# Refining a minibinder against a bacterial sialate O-acetylesterase

The surface this binder covers is a long, largely hydrophobic helix near the N-terminus of a bacterial sialate O-acetylesterase, together with a neighboring patch rich in charged residues. The 90-residue binder meets it mainly through its first and third helices.

Target sequence: MKKPILTALLLLAAAAVFAQSEYNFQRRSLFEKLPVTSKDIVFLGNSITDGGEWNELLANPRVKNRGISGDRSSWMLDRLDPIVGGQPRKLFLLIGTNDLAAGTPAAEVVANVRKIVERFQSESPRTKLYVQSVFPVNDSFKKYAAKHGRHDADIVAVNKGLQALCAEKGIVYIDLWTLLADKNGKLRADLTNDGLHLMGEGYIVWRDAVLPYVK

Starting binder: DEDDEDEDDEDEMVFRMLLQRFASFFKRYGMEPTPEQQKQLQEIRKMIKDGNKNVDDEEEEEEVVMEIEKAMEKLVRSMMKQAMKKRRKR

Co-folded model of the target and the binder:
């Protein structure tokens, strides 16, 4: 009975694609109306960035959340204008896990991040750039195991490429992967409830690690 | 069976659901699909039909779903770029 199972999977995939795309469009349209300024610190990323209350976490009203749930490095390239145009003081980038879940090769993720950082270096050269490692995931949690849980080696490859890119470009690389991984290289089970997203404790670990750079 | 119309109902139901979502998106933004987007939609229709006929195990199902999902994302991304361009002209 292959048809009913395949049909259900396709219907679920279609629903997810449209819901994610509608949300992406909603967030992008808002960000085009909220100008970034040269006093601002921008957190640019996906769902994990989106879900952070960065003003409160960092006790800093200049921190602007530019996370979009489900975002990928290739999609992020299409929404840089209102951020680059603001000439922010600092930019913290975290992107790549959704690219890998969609089957994007690690080298292509790194190439897209290179395009992002080069655009800032060219068009907003006073912005201090910080690239954050892609987080580990934990496939012992079933919800995201099928799409995200097969990419442990790809995450390591992206992070190795990002570290090399940062060294080449004179950009600060922040290793969050080591802080968030257990001894097996999996996202610490005490920091997540679905193997991909952080519980509040995970945001505190992240906040503490980035706070010295934000100041 | 020479009238095998019932075998195609689920393939067409999935495709119809996709059409409804695409049409709703275009109507919301006062847009029409481009010829390339229309071609992409028909390619997705073909992929759905081909996937239903050729899937033998769970790994093949996942590959088919991933490939169709990628095609849908490419199309929806094209639609989103078009919609954002239209909003900016306001």
């Amino acid at each position: 009975m292959k048809k009913p199972i395949l049909t259900a999977l396709l219907l679920l995939a279609a629903a997810a694609v449209f819901a994610q795309s509608e949300y992406n469009f909603q967030r992008r349209s808002l960000f085009e109306k909220l100008p970034v300024t040269s006093k601002d610190i921008v957190f640019l990323g996906n769902s994990i960035t989106d879900g952070g209350e960065w003003n409160e976490l960092l006790a800093n009203p200049r921190v602007k959340n530019r996370g979009i749930s489900g975002d990928r490095s290739s999609w992020m390239l299409d929404r840089l204008d209102p951020i680059v145009g603001g000439q922010p003081r600092k930019l913290f980038l975290l992107i790549g896990t959704n690219d890998l879940a969609a089957g994007t090769p690690a080298a292509e993720v790194v190439a897209n991040v290179r395009k992002i950082v080069e655009r800032f270096q060219s068009e907003s050269p006073r912005t201090k750039l910080y690239v954050q490692s892609v987080f580990p995931v934990n496939d012992s949690f079933k919800k995201y195991a099928a799409k995200h849980g097969r990419h442990d080696a790809d995450i390591v490859a992206v992070n190795k490429g990002l570290q090399a890119l940062c060294a080449e470009k004179g950009i600060v690389y922040i290793d969050l992967w080591t802080l968030l991984a257990d001894k097996n290289g999996k996202l610490r089970a005490d920091l997540t409830n679905d193997g991909l997203h952080l519980m509040g404790e995970g945001y505190i670990v992240w906040r503490d690690a980035v706070l010295p750079y934000v100041k | 069976d020479e009238d095998d119309e019932d075998e195609d109902d689920e393939d067409e139901m999935v495709f119809r659901m996709l059409l409804q979502r695409f049409a709703s998106f275009f109507k919301r933004y006062g847009m029409e699909p481009t010829p390339e987007q229309q071609k992409q939609l028909q390619e997705i229709r073909k992929m759905i039909k081909d996937g239903n006929k050729n899937v033998d195990d769970e790994e093949e199902e996942e590959e088919v779903v991933m490939e169709i999902e990628k095609a849908m994302e490419k199309l929806v991304r094209s639609m989103m770029k078009q919609a954002m361009k239209k909003r900016r002209k306001r």

All structures and outcomes here are computed predictions of the interface, not measurements. Each variant is built on, and compared with, the best design so far, called the template. Mutated residues always belong to the binder, and the partners they contact belong to the target.

## 1. V14Y/V55Q/D56W

Val14 rests against target Leu11 and Val55 against Leu6, while Asp56 has no stable partner. The binder carrying these mutations is predicted to underperform the template, still the starting design. Tyr14 reaches Thr7 and Leu11, but neither Gln55 nor Trp56 holds the target. Losing the Leu6 contact may contribute.

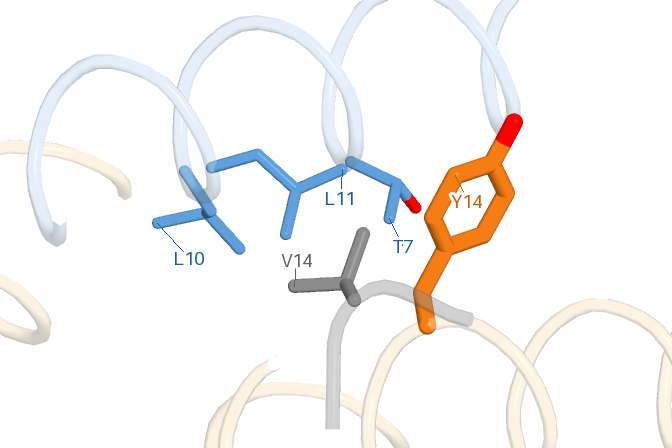
V14Y beside target Thr7, Leu10 and Leu11, with the old side chain gray, the new one orange and target residues blue. Each close-up shows one of several predicted models, with close polar atoms joined by dashes; a bond that most other predictions lack is treated as absent in the text.

## 2. E73D

Glu73 touches target Val17 and forms a salt bridge with Arg72. Predicted binding after E73D is better, and this variant becomes the template. Asp73 keeps the bridge and gains hydrogen bonds to Trp75, including one involving the backbone. The shorter side chain probably fits more closely against Trp75.

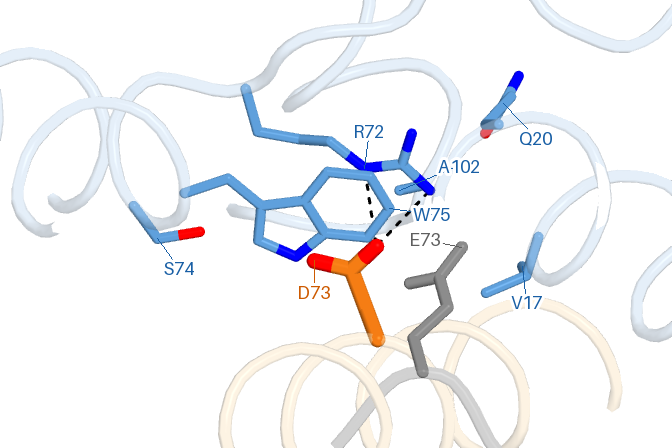
E73D with target Val17, Arg72 and Trp75.

## 3. R28T/E69H/R77H

Arg28 grazes target Glu22, and Glu69 pairs with Lys147. Arg77 lies against Trp75, hydrogen-bonds to the Ser74 backbone and bridges to Asp78. These mutations seem unfavorable to predicted binding and are dropped. Thr28 loses contact, His69 touches Ala13 and Val17, and His77 keeps only Trp75. The lost polar links are a plausible cause.

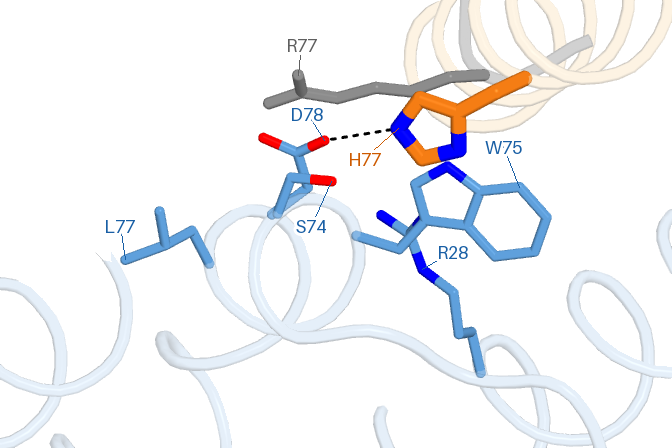
R77H with target Ser74, Trp75 and Asp78.

## 4. M17I/F25V/Y29F

Met17 contacts target Leu11, and binder Phe25 contacts Phe18. Tyr29 leans on target Phe25 and hydrogen-bonds to Glu22. Predicted affinity is maintained, so the template stays. Ile17 and Phe29 preserve the packing, while Val25 hardly reaches Phe18. The tyrosine hydroxyl appears dispensable.

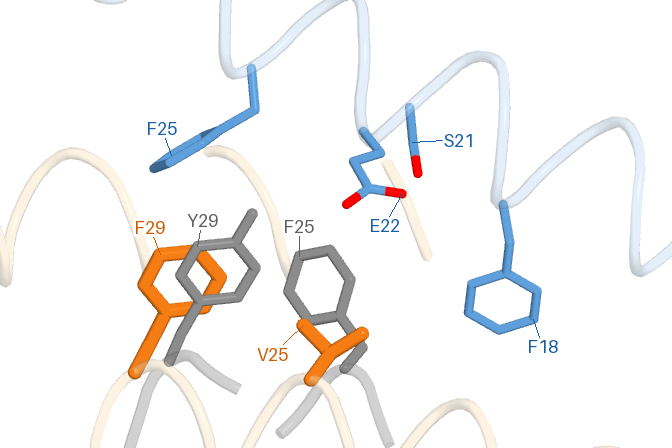
Y29F and F25V with target Phe18, Glu22 and Phe25.

## 5. E62N

Glu62 forms a salt bridge with target Arg150. The binder carrying E62N is predicted to match the template, which is retained. Neutral Asn62 still lies against Arg150, suggesting that this charge pair adds little.

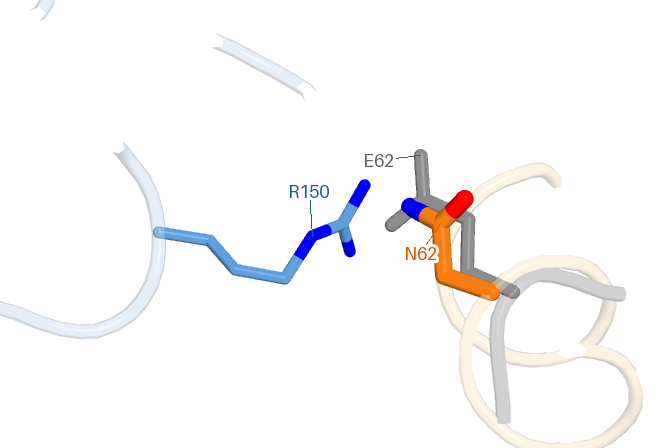
E62N with target Arg150.

## 6. M80V

Met80 sits against target Ser21, Asn24 and Trp75. Computed binding after M80V is on par with the template, and the mutation is set aside. Val80 touches Trp75 and target Phe25, apparently an even trade.

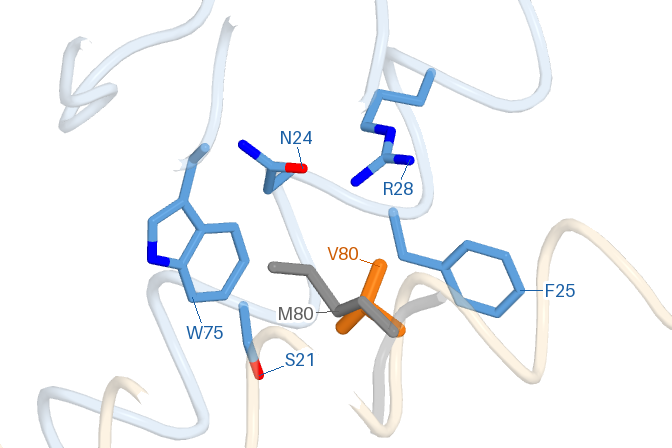
M80V with target Ser21, Asn24, Phe25 and Trp75.

## 7. M17F/N52Q

Met17 packs against target Leu11, while Asn52 only brushes Lys3 and Leu6. The pair appears favorable to predicted binding and joins the template. Phe17 spreads over Leu11, Ala14 and Ala15, where small alanines plausibly leave room for a ring. Gln52 makes a backbone hydrogen bond with Lys3 and also hydrogen-bonds to Thr7. Either mutation could account for the gain.

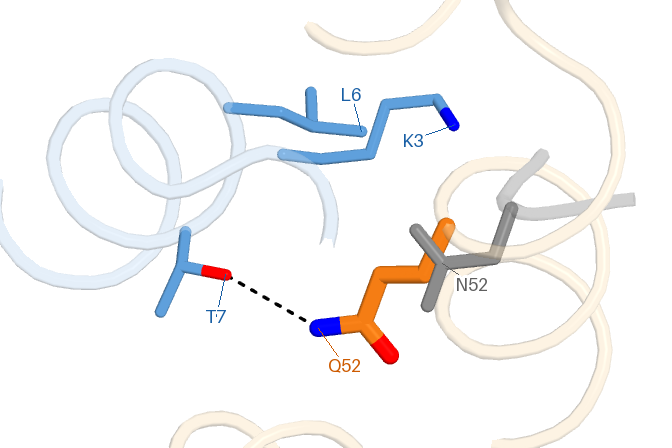
N52Q with target Lys3, Leu6 and Thr7.

## 8. M13Q/M84A

Met13 touches target Leu11, and Met84 spans target Phe25, Arg28, Ser29 and Glu32. Predicted affinity holds level, leaving the template unchanged. Both replacements make only faint contact. A new salt bridge from binder Arg87 to target Glu32 may compensate.

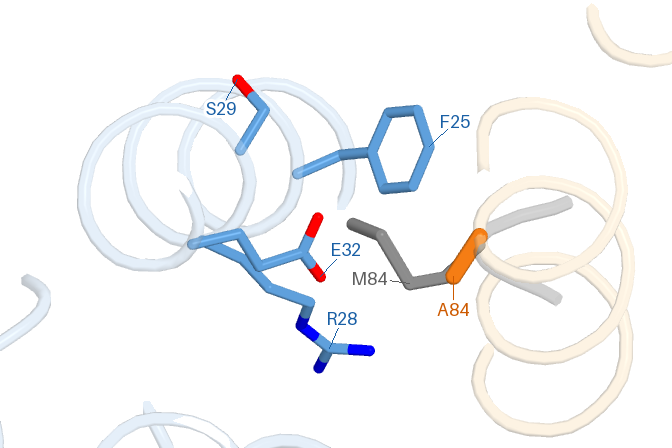
M84A with target Phe25, Arg28, Ser29 and Glu32.

## 9. E69L/K70H/R88Y

Three salt bridges are involved: Glu69 to target Lys147, Lys70 to Glu108, and Arg88 to Glu32. The triple mutant is predicted to match the template and is not adopted. Leu69 rests on Ala13, His70 hydrogen-bonds to Thr104 and Glu108, and Tyr88 lies against Ser29 and Glu32. These contacts, with a new bridge from binder Arg90 to Glu32, may offset the losses.

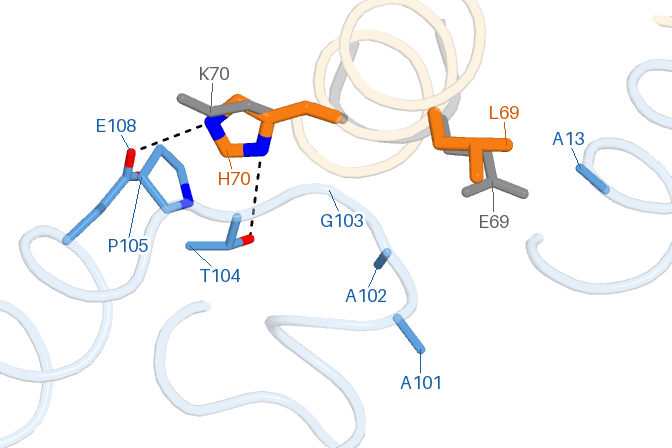
K70H and E69L with target Ala13, Ala102, Thr104 and Glu108.

## 10. Y29S/R77I/R88P

Tyr29 covers target Phe25, Arg77 engages Ser74, Trp75 and Asp78, and Arg88 pairs with Glu32. Predicted binding after these mutations is far worse, so the template stands. Ser29 and Pro88 lose contact, and Ile77 retains only Trp75. Proline may also disturb the end of the helix, but the three effects cannot be separated.

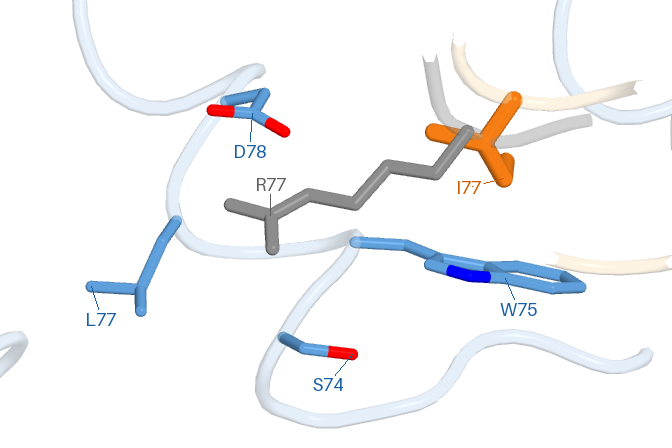
R77I with target Ser74, Trp75 and Asp78.

## 11. E62M/V65I/D73A

Glu62 pairs with target Arg150, Val65 touches Leu9 and Leu10, and Asp73 engages Arg72 and Trp75. The combination seems inconsequential for predicted binding and is not kept. Met62 stays against Arg150, and Ile65 adds Leu6. Ala73 loses the salt bridge but keeps its packing and backbone hydrogen bond with Trp75, so compactness may matter more here than charge.

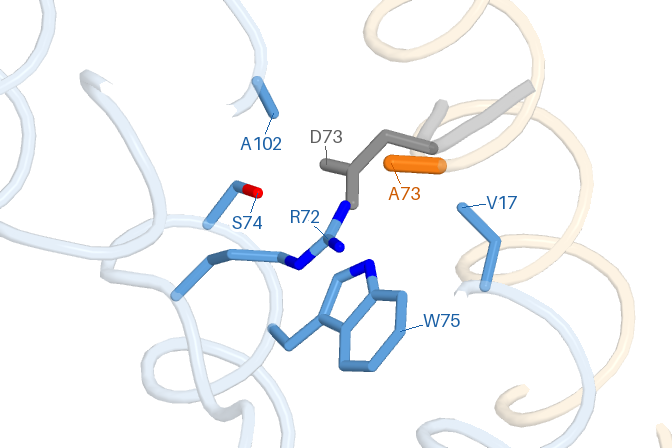
D73A with target Arg72 and Trp75.

## 12. R21L/M72I/M80V

Arg21 lies against target Phe18, Met72 against Ala13 and Ala14, and Met80 against Ser21, Asn24 and Trp75. Predicted affinity improves, making this the new template. Leu21 covers Ala14 and Phe18, Ile72 contacts Ala14 and Val17, and Val80 meets target Phe25 and Trp75. Branched hydrophobic side chains plausibly suit this nonpolar face. M80V alone made no clear difference earlier, which points to the other two mutations or to the combination.

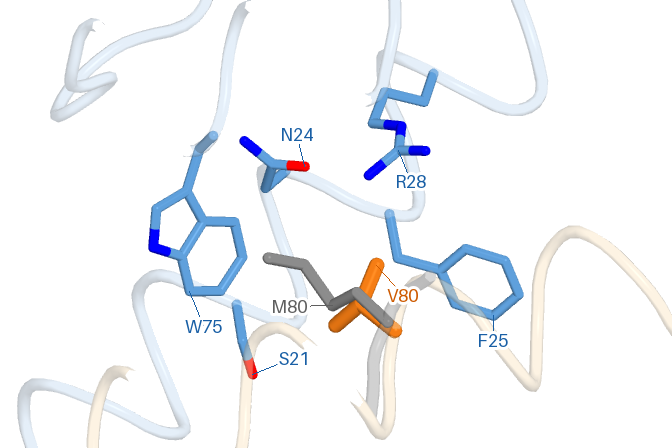
M80V with target Ser21, Asn24, Phe25 and Trp75.

## 13. E7D/F17S/A83E

Glu7 pairs with target Lys2, Phe17 covers Leu11, Ala14 and Ala15, and Ala83 touches target Phe25. This variant is predicted to fall far below the template and is discarded. Asp7 and Ser17 make only marginal contact, while Glu83 puts a charge beside the Phe25 ring. Removing the broad hydrophobic contact at 17 is a likely contributor.

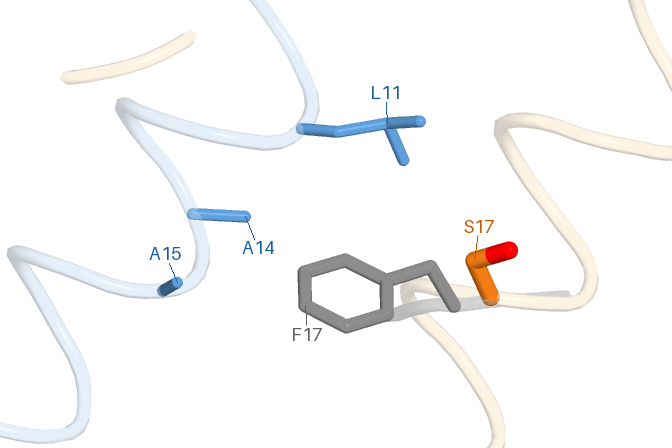
F17S with target Leu11, Ala14 and Ala15.

## 14. E10A/I48Y

Glu10 touches target Met1 and hydrogen-bonds to its backbone, while Ile48 grazes Leu10. Computed binding after this pair is much worse, and the template remains. Ala10 loses contact, whereas Tyr48 hydrogen-bonds to Thr7 and presses on Leu10. Binder Val14 loses Leu10 and Leu11, and Phe17 loses Ala14, suggesting that the bulky tyrosine disrupts existing packing.

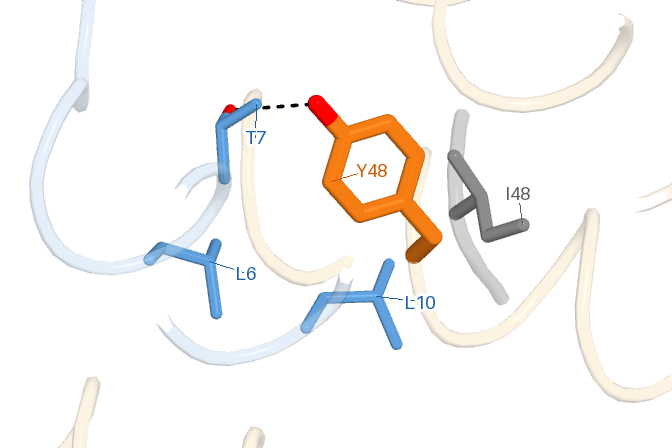
I48Y with target Leu6, Thr7 and Leu10.

## 15. E10Q/M66L

Glu10 again starts out against target Met1, and Met66 touches Gly103. These mutations appear neutral for predicted binding, so the template is kept. Leu66 shifts to Ala102, and Gln10 has no lasting partner. The Met1 contact thus seems expendable, adding to the suspicion on I48Y in the previous variant.

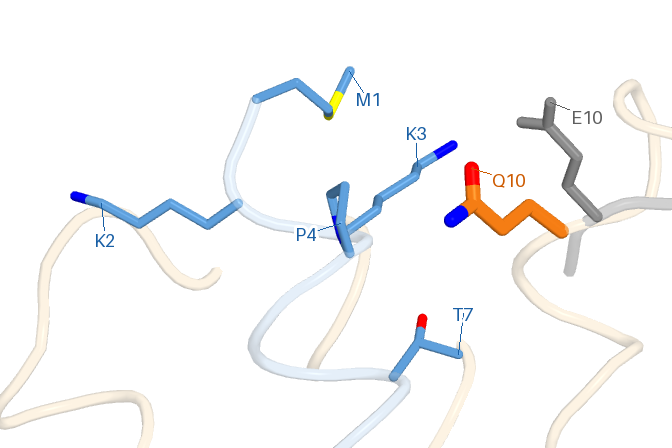
E10Q with target Met1, Lys2 and Lys3.

## 16. V76S/R77L

Val76 packs against target Val17 and Phe18, while Arg77 engages Ser74, Trp75 and Asp78. Predicted affinity worsens, and neither mutation is kept. Ser76 and Leu77 each touch only Trp75. Lost hydrophobic packing and lost polar links could both be responsible.

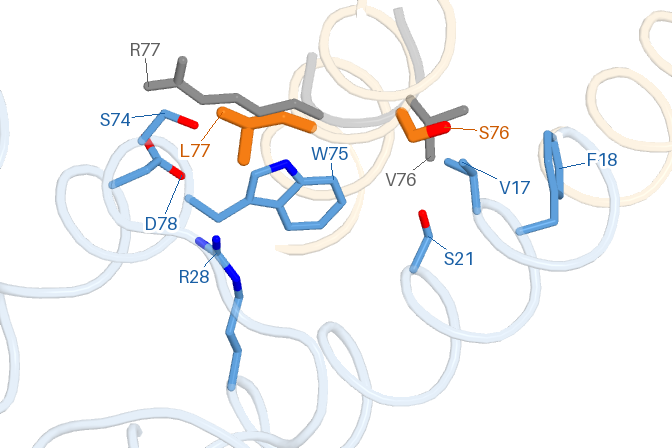
R77L and V76S with target Val17, Phe18, Ser74, Trp75 and Asp78.

## What the predictions favor

The best design is variant 12, carrying M17F/R21L/N52Q/M72I/E73D/M80V. It is predicted to bind far better than the starting design, with a confidently modelled interface.

Final binder: DEDDEDEDDEDEMVFRFLLQLFASFFKRYGMEPTPEQQKQLQEIRKMIKDGQKNVDDEEEEEEVVMEIEKAIDKLVRSMVKQAMKKRRKR

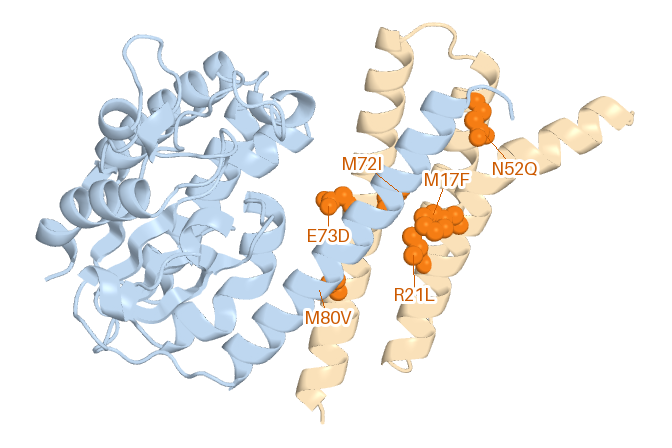
The final complex, with the target pale blue, the binder pale orange and side chains that differ from the start as orange spheres.

The predictions favor hydrophobic coverage of the target helix from Leu10 to Phe18, supplied by binder Val14, Phe17, Leu21, Ile72 and Val76. Further along, binder Tyr29 and Val80 meet target Phe25, and phenylalanine also appears acceptable at 29. At the N-terminal end, binder Gln52 offers hydrogen bonding near target Lys3.

Beside target Trp75, they favor a short side chain at binder position 73, where aspartate gives the only gain traced to a single mutation. They also favor keeping Arg77, which reaches target Ser74 and Asp78. Every variant replacing it fares worse, although each carries other mutations too. The salt bridges from binder positions 62, 69, 70 and 88 look replaceable.

The changes to avoid, all inferred from combined mutations, are serine at the binder's packing positions 17, 29 and 76, a bulky ring at 48, proline at 88, and possibly a charge at 83 against target Phe25.